An arginine, with its long, positively charged side chain, is the most distinctive residue of this site on bacterial acylphosphatase. It sits on a helix beside a glycine-rich loop, facing a helical minibinder of 84 residues. All structures and binding effects described here are computed, and none has been measured.

Target: MPTIATRRYLISGMVQGVGFRWFTQAEGNRLGVSGWVRNLPSGQVEAVARGTASQLDAFESMLRQGPDGAFVTDLHFSENSDDLTGLTSFEIRS

Starting binder: MRRRGGGGDERIERELARLYEEREELNKEADYVYYRQMEARRMYREGLITEEEYRALKRMLSNEMRDVHEELERVQRRIDEARR

A model of the two together, with the target as the first chain:
Amino acid sequence: MPTIATRRYLISGMVQGVGFRWFTQAEGNRLGVSGWVRNLPSGQVEAVARGTASQLDAFESMLRQGPDGAFVTDLHFSENSDDLTGLTSFEIRS
Amino acid sequence: MRRRGGGGDERIERELARLYEEREELNKEADYVYYRQMEARRMYREGLITEEEYRALKRMLSNEMRDVHEELERVQRRIDEARR
């Protein structure tokens, strides 16, 4: 059985106002990753994602690329203990 | 300089709160324009619109995105000034 993990991503750059949240939702759902994404007042985008390591690696690769018009300068992630039990899809919050 | 009227800090914080809300509304507008760009591309790929219609939509949506980004830049400058 594959191990399920949760990761929190902080994405910096020209990432707000470029469709990043919509892109992230679409890619998360396509890859079978559940979680959520939101804009932060800092100008960063925050995402919390749950899936297998393989799913999360693919998801992270898409976040580093971003949608056309975005420019990702930095992406940090950490293991996250947030309980996403019950989420079956990827959503935009705020 | 002396402590007079502690309302200055609260006024700055309220101004920042309004500016952050305005920025988020513009960010939502930009996300929606992006969604429409993706839908136009899908419609073209699925043969639902002609190439000429697609080109017109792309140009219109590109202009809308540029306008939103200009507004976002103005709001960001106001945020930066208020935090100074």
């Amino acid at each position: 059985m594959p191990t399920i993990a949760t990761r929190r991503y902080l994405i910096s750059g020209m990432v707000q106002g470029v469709g990043f949240r919509w892109f992230t939702q679409a890619e998360g759902n396509r890859l079978g990753v559940s979680g959520w994404v939101r804009n932060l007042p800092s100008g960063q985008v925050e995402a919390v994602a749950r899936g297998t390591a393989s799913q999360l690696d693919a998801f992270e690769s898409m976040l580093r690329q971003g949608p056309d018009g975005a420019f990702v300068t930095d992406l940090h992630f950490s293991e996250n203990s947030d309980d996403l039990t019950g989420l079956t899809s990827f959503e935009i919050r705020s | 300089m002396r402590r007079r009227g502690g309302g200055g800090d609260e006024r700055i914080e309220r101004e920042l709160a309004r500016l952050y809300e305005e920025r988020e509304e513009l960010n939502k507008e930009a996300d929606y324009v992006y969604y429409r760009q993706m839908e136009a591309r899908r419609m073209y790929r699925e043969g639902l619109i002609t190439e000429e219609e697609y080109r017109a939509l792309k140009r219109m949506l590109s202009n809308e995105m540029r306008d939103v980004h200009e507004e976002l830049e103005r709001v960001q400058r106001r945020i930066d000034e208020a935090r100074r």

At the start, Glu24 and Asp31 on the binder's first helix form salt bridges with that arginine, the target's Arg21. Each mutant is made from the working design, the best so far, and replaces it only by improving on it.

## Mutant 1

Does A17R make the binder stickier to the target?

Result: No, it is predicted to be about equally sticky. Neither alanine nor arginine at this first-helix position makes steady contact with the target, which probably explains the indifference. Ala17 stays.

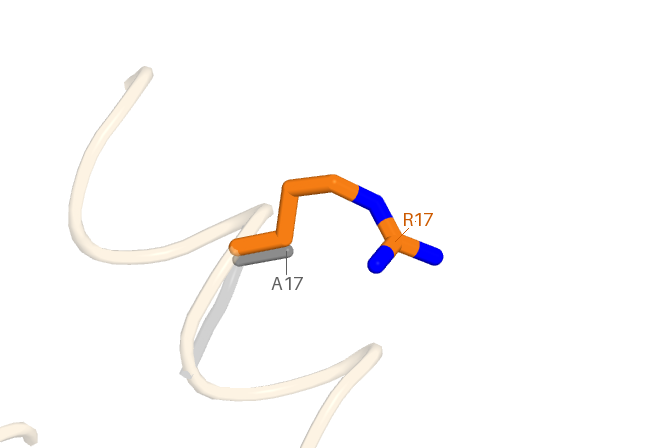
A17R, with no target residue near enough to draw; close-ups show the old side chain in gray, the new one in orange and target residues in blue. Throughout, dashed lines are the polar contacts of just the one model drawn; some don't hold up in repeat predictions, and the text doesn't count them.

## Mutant 2

Does L72W compromise binding relative to the working design?

Result: No, it is a predicted improvement. Leu72, on the second helix, only grazes the target's Gly17, whereas tryptophan lies against both Gln16 and Gly17. Glycine leaves the backbone exposed, and a broad, flat ring plausibly covers it well.

Other contacts shift too. The binder's Ala30, Asp31 and Tyr34 gain packing with the target's Val18, Arg21 and Phe23, respectively. The binder's Asn27 stops packing against Gln16, and Asp31 and Tyr34 lose their contacts with Gly19. L72W enters the working design.

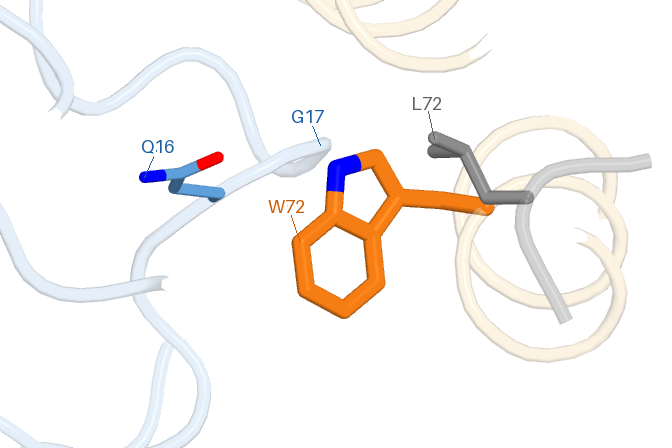
L72W beside the target's Gln16 and Gly17.

## Mutant 3

Would W72E tighten or loosen the grip on the target?

Result: Loosen it greatly, by prediction. The ring covering the target's Gln16 and Gly17 is gone, and no reliable bound arrangement emerges. Glutamate probably offers too little flat surface, and its charge is costly to shield from water.

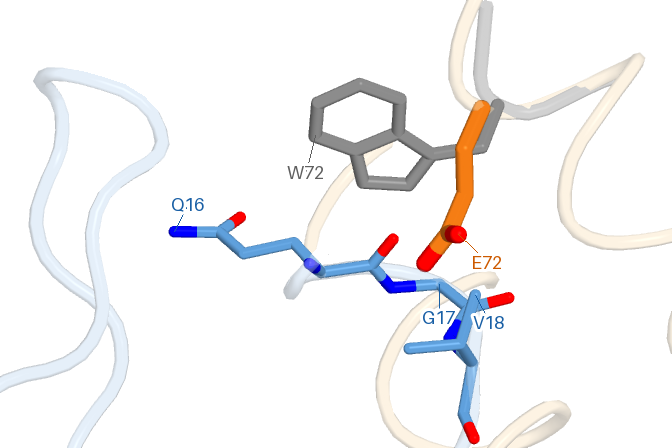
W72E laid onto the earlier design's pose, with the target's Gln16, Gly17 and Val18.

## Mutant 4

True or false: with A30P, the binder no longer binds as well as the working design.

Result: True; it is predicted to bind far less well. Ala30 nestles against the target's Gly17 and Val18, while the proline mutant cannot be placed with confidence. Proline lacks the backbone NH needed for helical hydrogen bonding, so it may distort the first helix at a close point of approach.

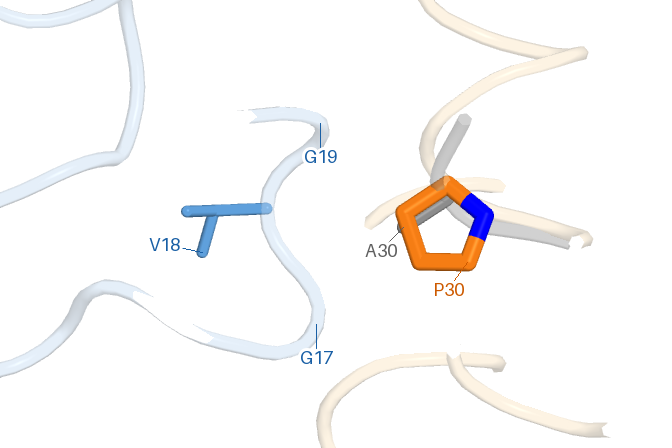
A30P near the target's Gly17, Val18 and Gly19.

## Mutant 5

Does D31Q make the binder stickier?

Result: No, the computation makes it much less sticky. Asp31 packs against the target's Arg21 and Trp22 and pairs with the arginine's charge. With glutamine, the binding arrangement becomes uncertain. Being longer and neutral, it may fit poorly, and it cannot form a salt bridge.

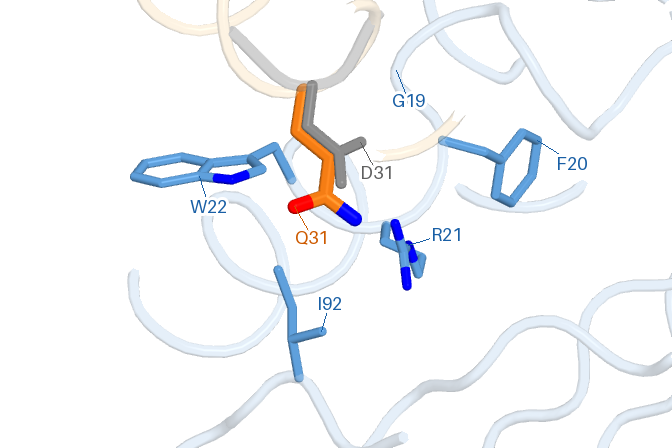
D31Q laid onto the earlier design's pose, with target residues including Gly19, Arg21 and Trp22.

## Mutant 6

Does K28M compromise binding?

Result: Yes, it is predicted to compromise it. Lys28, on the first helix, only brushes the target's Arg21, as does methionine. Elsewhere, the binder's His69 loses a hydrogen bond to the target's Gln16 backbone, but the contacts offer no firm explanation. Simply removing a positive charge near Arg21 does not appear to help.

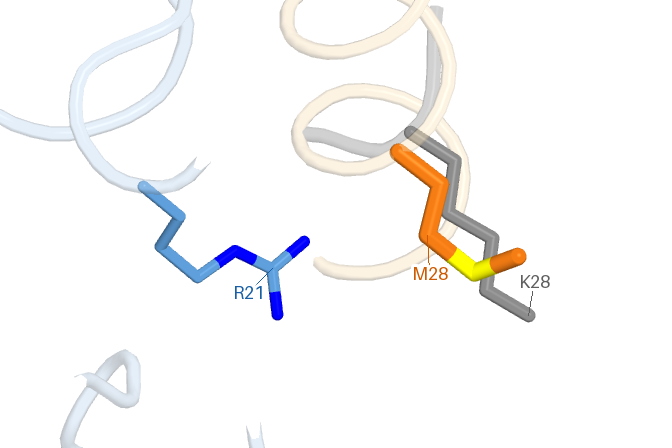
K28M beside the target's Arg21.

## Mutant 7

Would D31W + H69F tighten or loosen the grip?

Result: The modelled grip loosens sharply, and no dependable complex is found. Tryptophan cannot replace Asp31's salt bridge to the target's Arg21. On the second helix, His69 packs against the target's Met14 and Val18 and hydrogen-bonds to the loop backbone, a bond phenylalanine's side chain cannot make. Either substitution, or both, could be responsible.

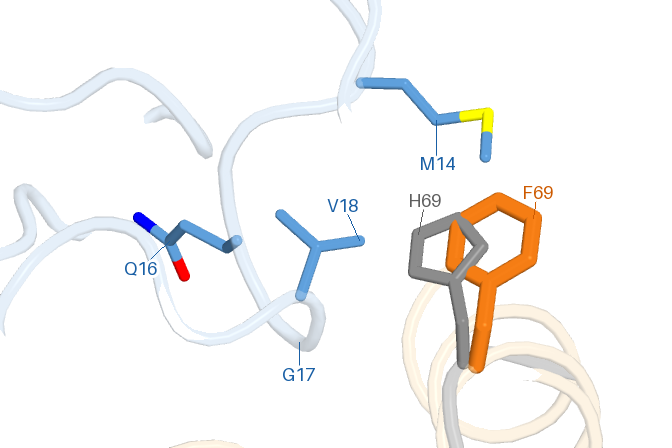
H69F laid onto the earlier design's pose, with the target's Met14, Gln16, Gly17 and Val18.

## Mutant 8

True or false: with R23Y, the binder holds the target less well than the working design does.

Result: True; predicted binding is far weaker. Arg23 reaches from the first helix to hydrogen-bond with the backbone of the target's Pro41. The tyrosine mutant has no convincing placement, perhaps because its stiff ring cannot reproduce the reach of a flexible arginine.

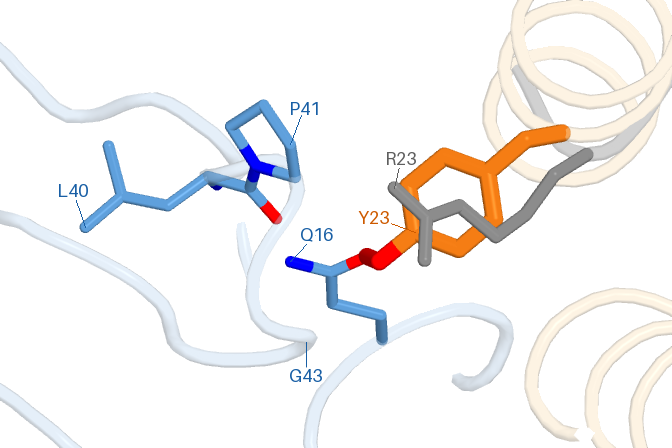
R23Y near the target's Gln16, Leu40, Pro41 and Gly43.

## Mutant 9

Does E24I make the binder stickier?

Result: No, it is expected to be far less sticky. Glu24 forms a salt bridge with the target's Arg21, and with isoleucine the modelled complex is unreliable. A branched hydrocarbon offers the arginine no countercharge, which is the likely cost.

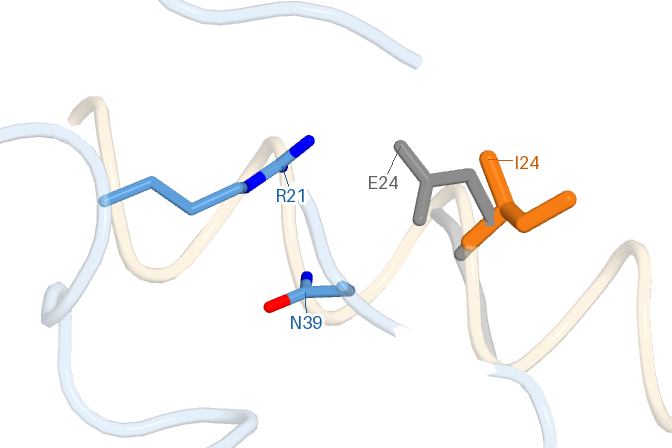
E24I near the target's Arg21 and Asn39.

## Mutant 10

Does Y34R compromise binding?

Result: Yes, severely, according to the prediction. Tyr34, on the first helix, rests against the target's Trp22, Phe23 and Pro67, whereas the arginine mutant yields no trustworthy arrangement. This cluster of rings probably suits an aromatic partner better than a flexible, charged chain.

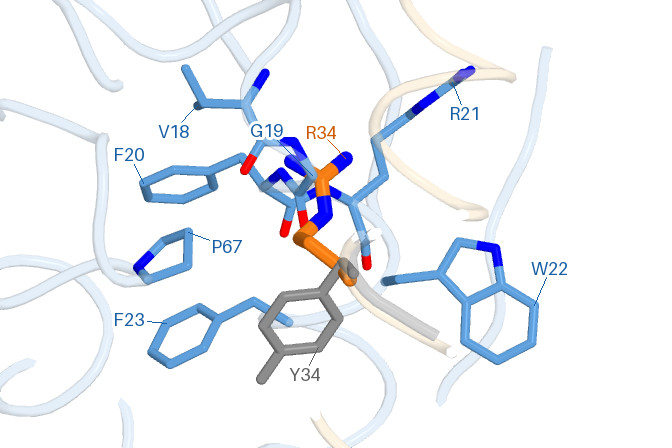
Y34R laid onto the earlier design's pose, with target residues including Trp22, Phe23 and Pro67.

## Mutant 11

Would K28D tighten or loosen the grip?

Result: Tighten it greatly, by prediction. Where lysine barely reaches the target's Arg21, aspartate forms a salt bridge, joining the binder's Glu24 and Asp31 around that positive charge. Asp31 also gains a hydrogen bond to the backbone of the target's Trp22.

Since neutral methionine does not help here, the benefit probably comes from adding a negative charge. The bond from the binder's His69 to the target's Gln16 backbone disappears, just as with K28M, so that loss alone is unlikely to explain the earlier setback. K28D is carried forward.

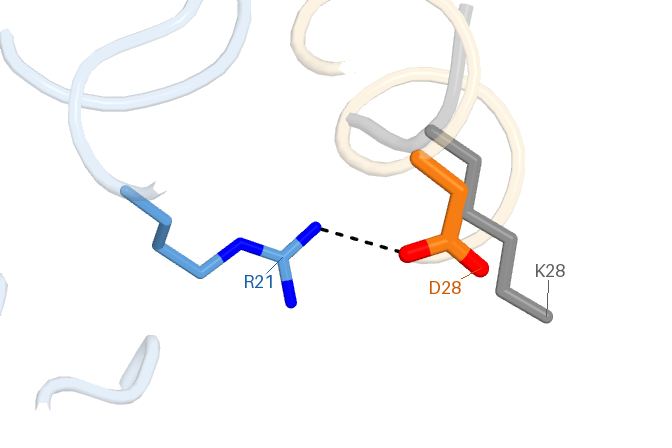
K28D beside the target's Arg21.

## Mutant 12

True or false: with A30I, the binder no longer binds as well as the working design.

Result: True; computed binding is much poorer. Alanine's snug contact with the target's Gly17 and Val18 gives way to an uncertain complex. Together with A30P, this suggests a tight space best suited to a small, helix-friendly residue.

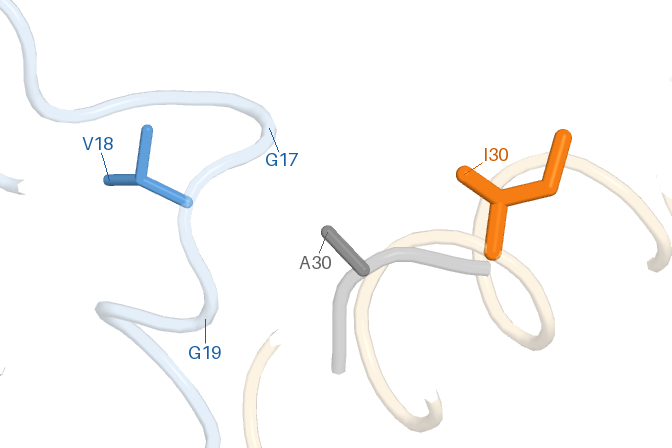
A30I near the target's Gly17, Val18 and Gly19.

## Mutant 13

Does E24F + Y35V make the binder stickier?

Result: No, it is predicted to be far less sticky, and its position on the target is unresolved. The pair removes both Glu24's salt bridge to the target's Arg21 and the Tyr35 ring that leans on the target's Trp22. E24I suggests that losing the acid could suffice, so the effect of Y35V remains unknown.

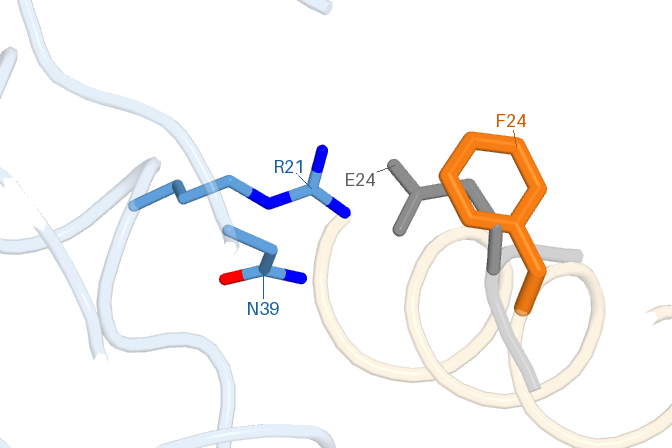
E24F near the target's Arg21 and Asn39.

## Mutant 14

Does I12V + W72Y compromise binding?

Result: No, it roughly matches the working design in predicted binding. Neither isoleucine nor valine at binder position 12 has steady target contact. Tyr72 preserves tryptophan's packing against the target's Gln16 and Gly17 and adds a hydrogen bond to Gln16. With no net gain for the pair, an aromatic face seems to be what matters at 72. Ile12 and Trp72 stay.

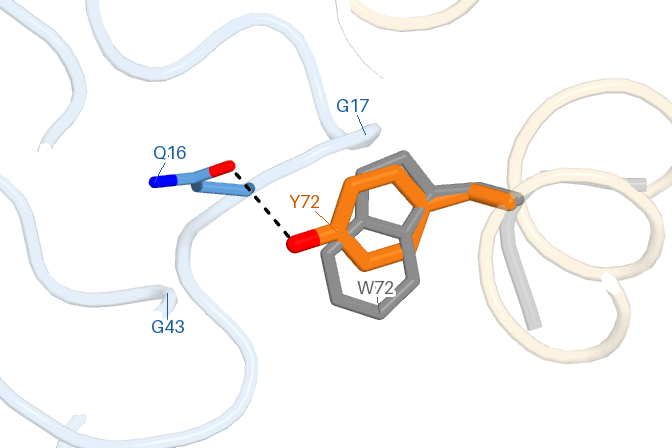
W72Y with the target's Gln16, Gly17 and Gly43.

## Mutant 15

Would H69T + E73L tighten or loosen the grip?

Result: Tighten it, in the model. Thr69 gives up histidine's packing against the target's Met14 and Val18 but hydrogen-bonds to the Gly17 backbone, as His69 does in the working design. One turn along the second helix, Leu73 packs against Met14, which Glu73 only skims, and the binder's Trp72 now reaches Met14 too.

Nonpolar company plausibly suits methionine, but neither substitution is tested alone, so the credit belongs to the pair. Both are kept.

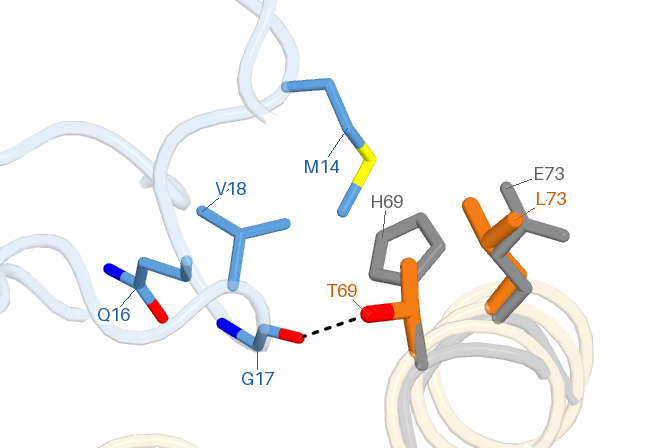
H69T + E73L with the target's Met14, Gln16, Gly17 and Val18.

## Mutant 16

True or false: with Y34Q, the binder holds the target less well than the working design does.

Result: True; it is expected to bind far less well. Tyr34's ring no longer meets the target's Trp22, Phe23 and Pro67, and the mutant cannot be positioned reliably. Neutral glutamine fares badly just as arginine does, pointing to the missing ring as the shared problem.

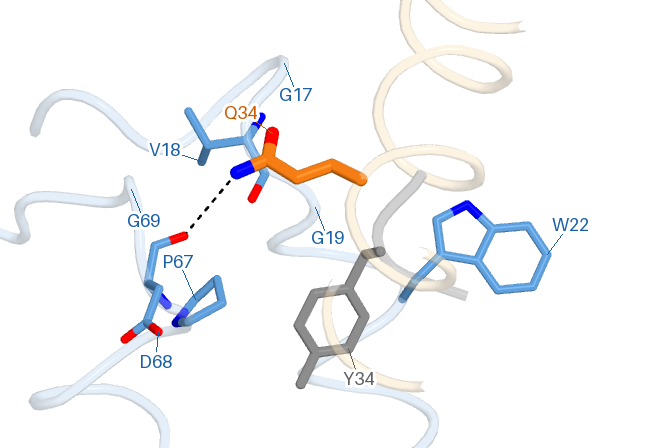
Y34Q with target residues including Val18, Trp22 and Pro67.

## What the target wants

The best design carries K28D + H69T + L72W + E73L. Its interface is modelled with confidence, and it is predicted to bind far better than the starting binder.

Final binder: MRRRGGGGDERIERELARLYEEREELNDEADYVYYRQMEARRMYREGLITEEEYRALKRMLSNEMRDVTEEWLRVQRRIDEARR

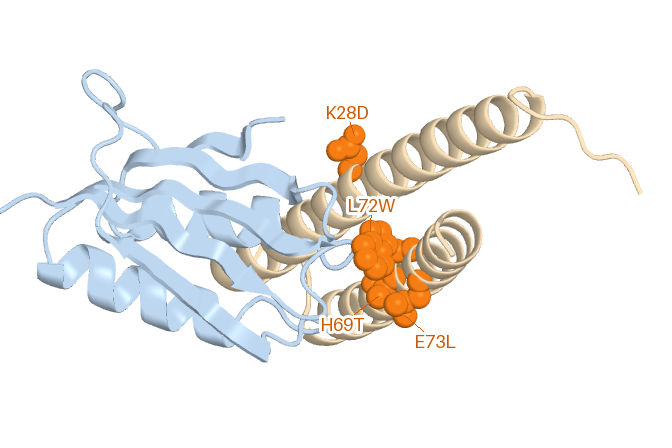
The final complex, with the target in pale blue, the binder in pale orange and side chains that differ from the start as orange spheres.

On the binder's first helix, the predictions favor acids at 24, 28 and 31 around the target's Arg21. They also favor Arg23 reaching the target's Pro41 backbone, a small alanine at 30 against Gly17 and Val18, and tyrosine at 34 against Trp22, Phe23 and Pro67. The binder's Asn27, Tyr35, Met38 and Met65 also touch the target, but their individual importance is untested.

On the second helix, the predictions favor an aromatic ring at 72 over the target's Gln16 and Gly17. They favor Thr69 and Leu73 as a pair, with the threonine bonding to the loop backbone and the leucine covering the target's Met14.

The changes to avoid, by prediction, are neutral residues in place of the acids facing Arg21, tyrosine at 23, proline or extra bulk at 30, and a polar or charged chain in place of the ring at 34 or 72.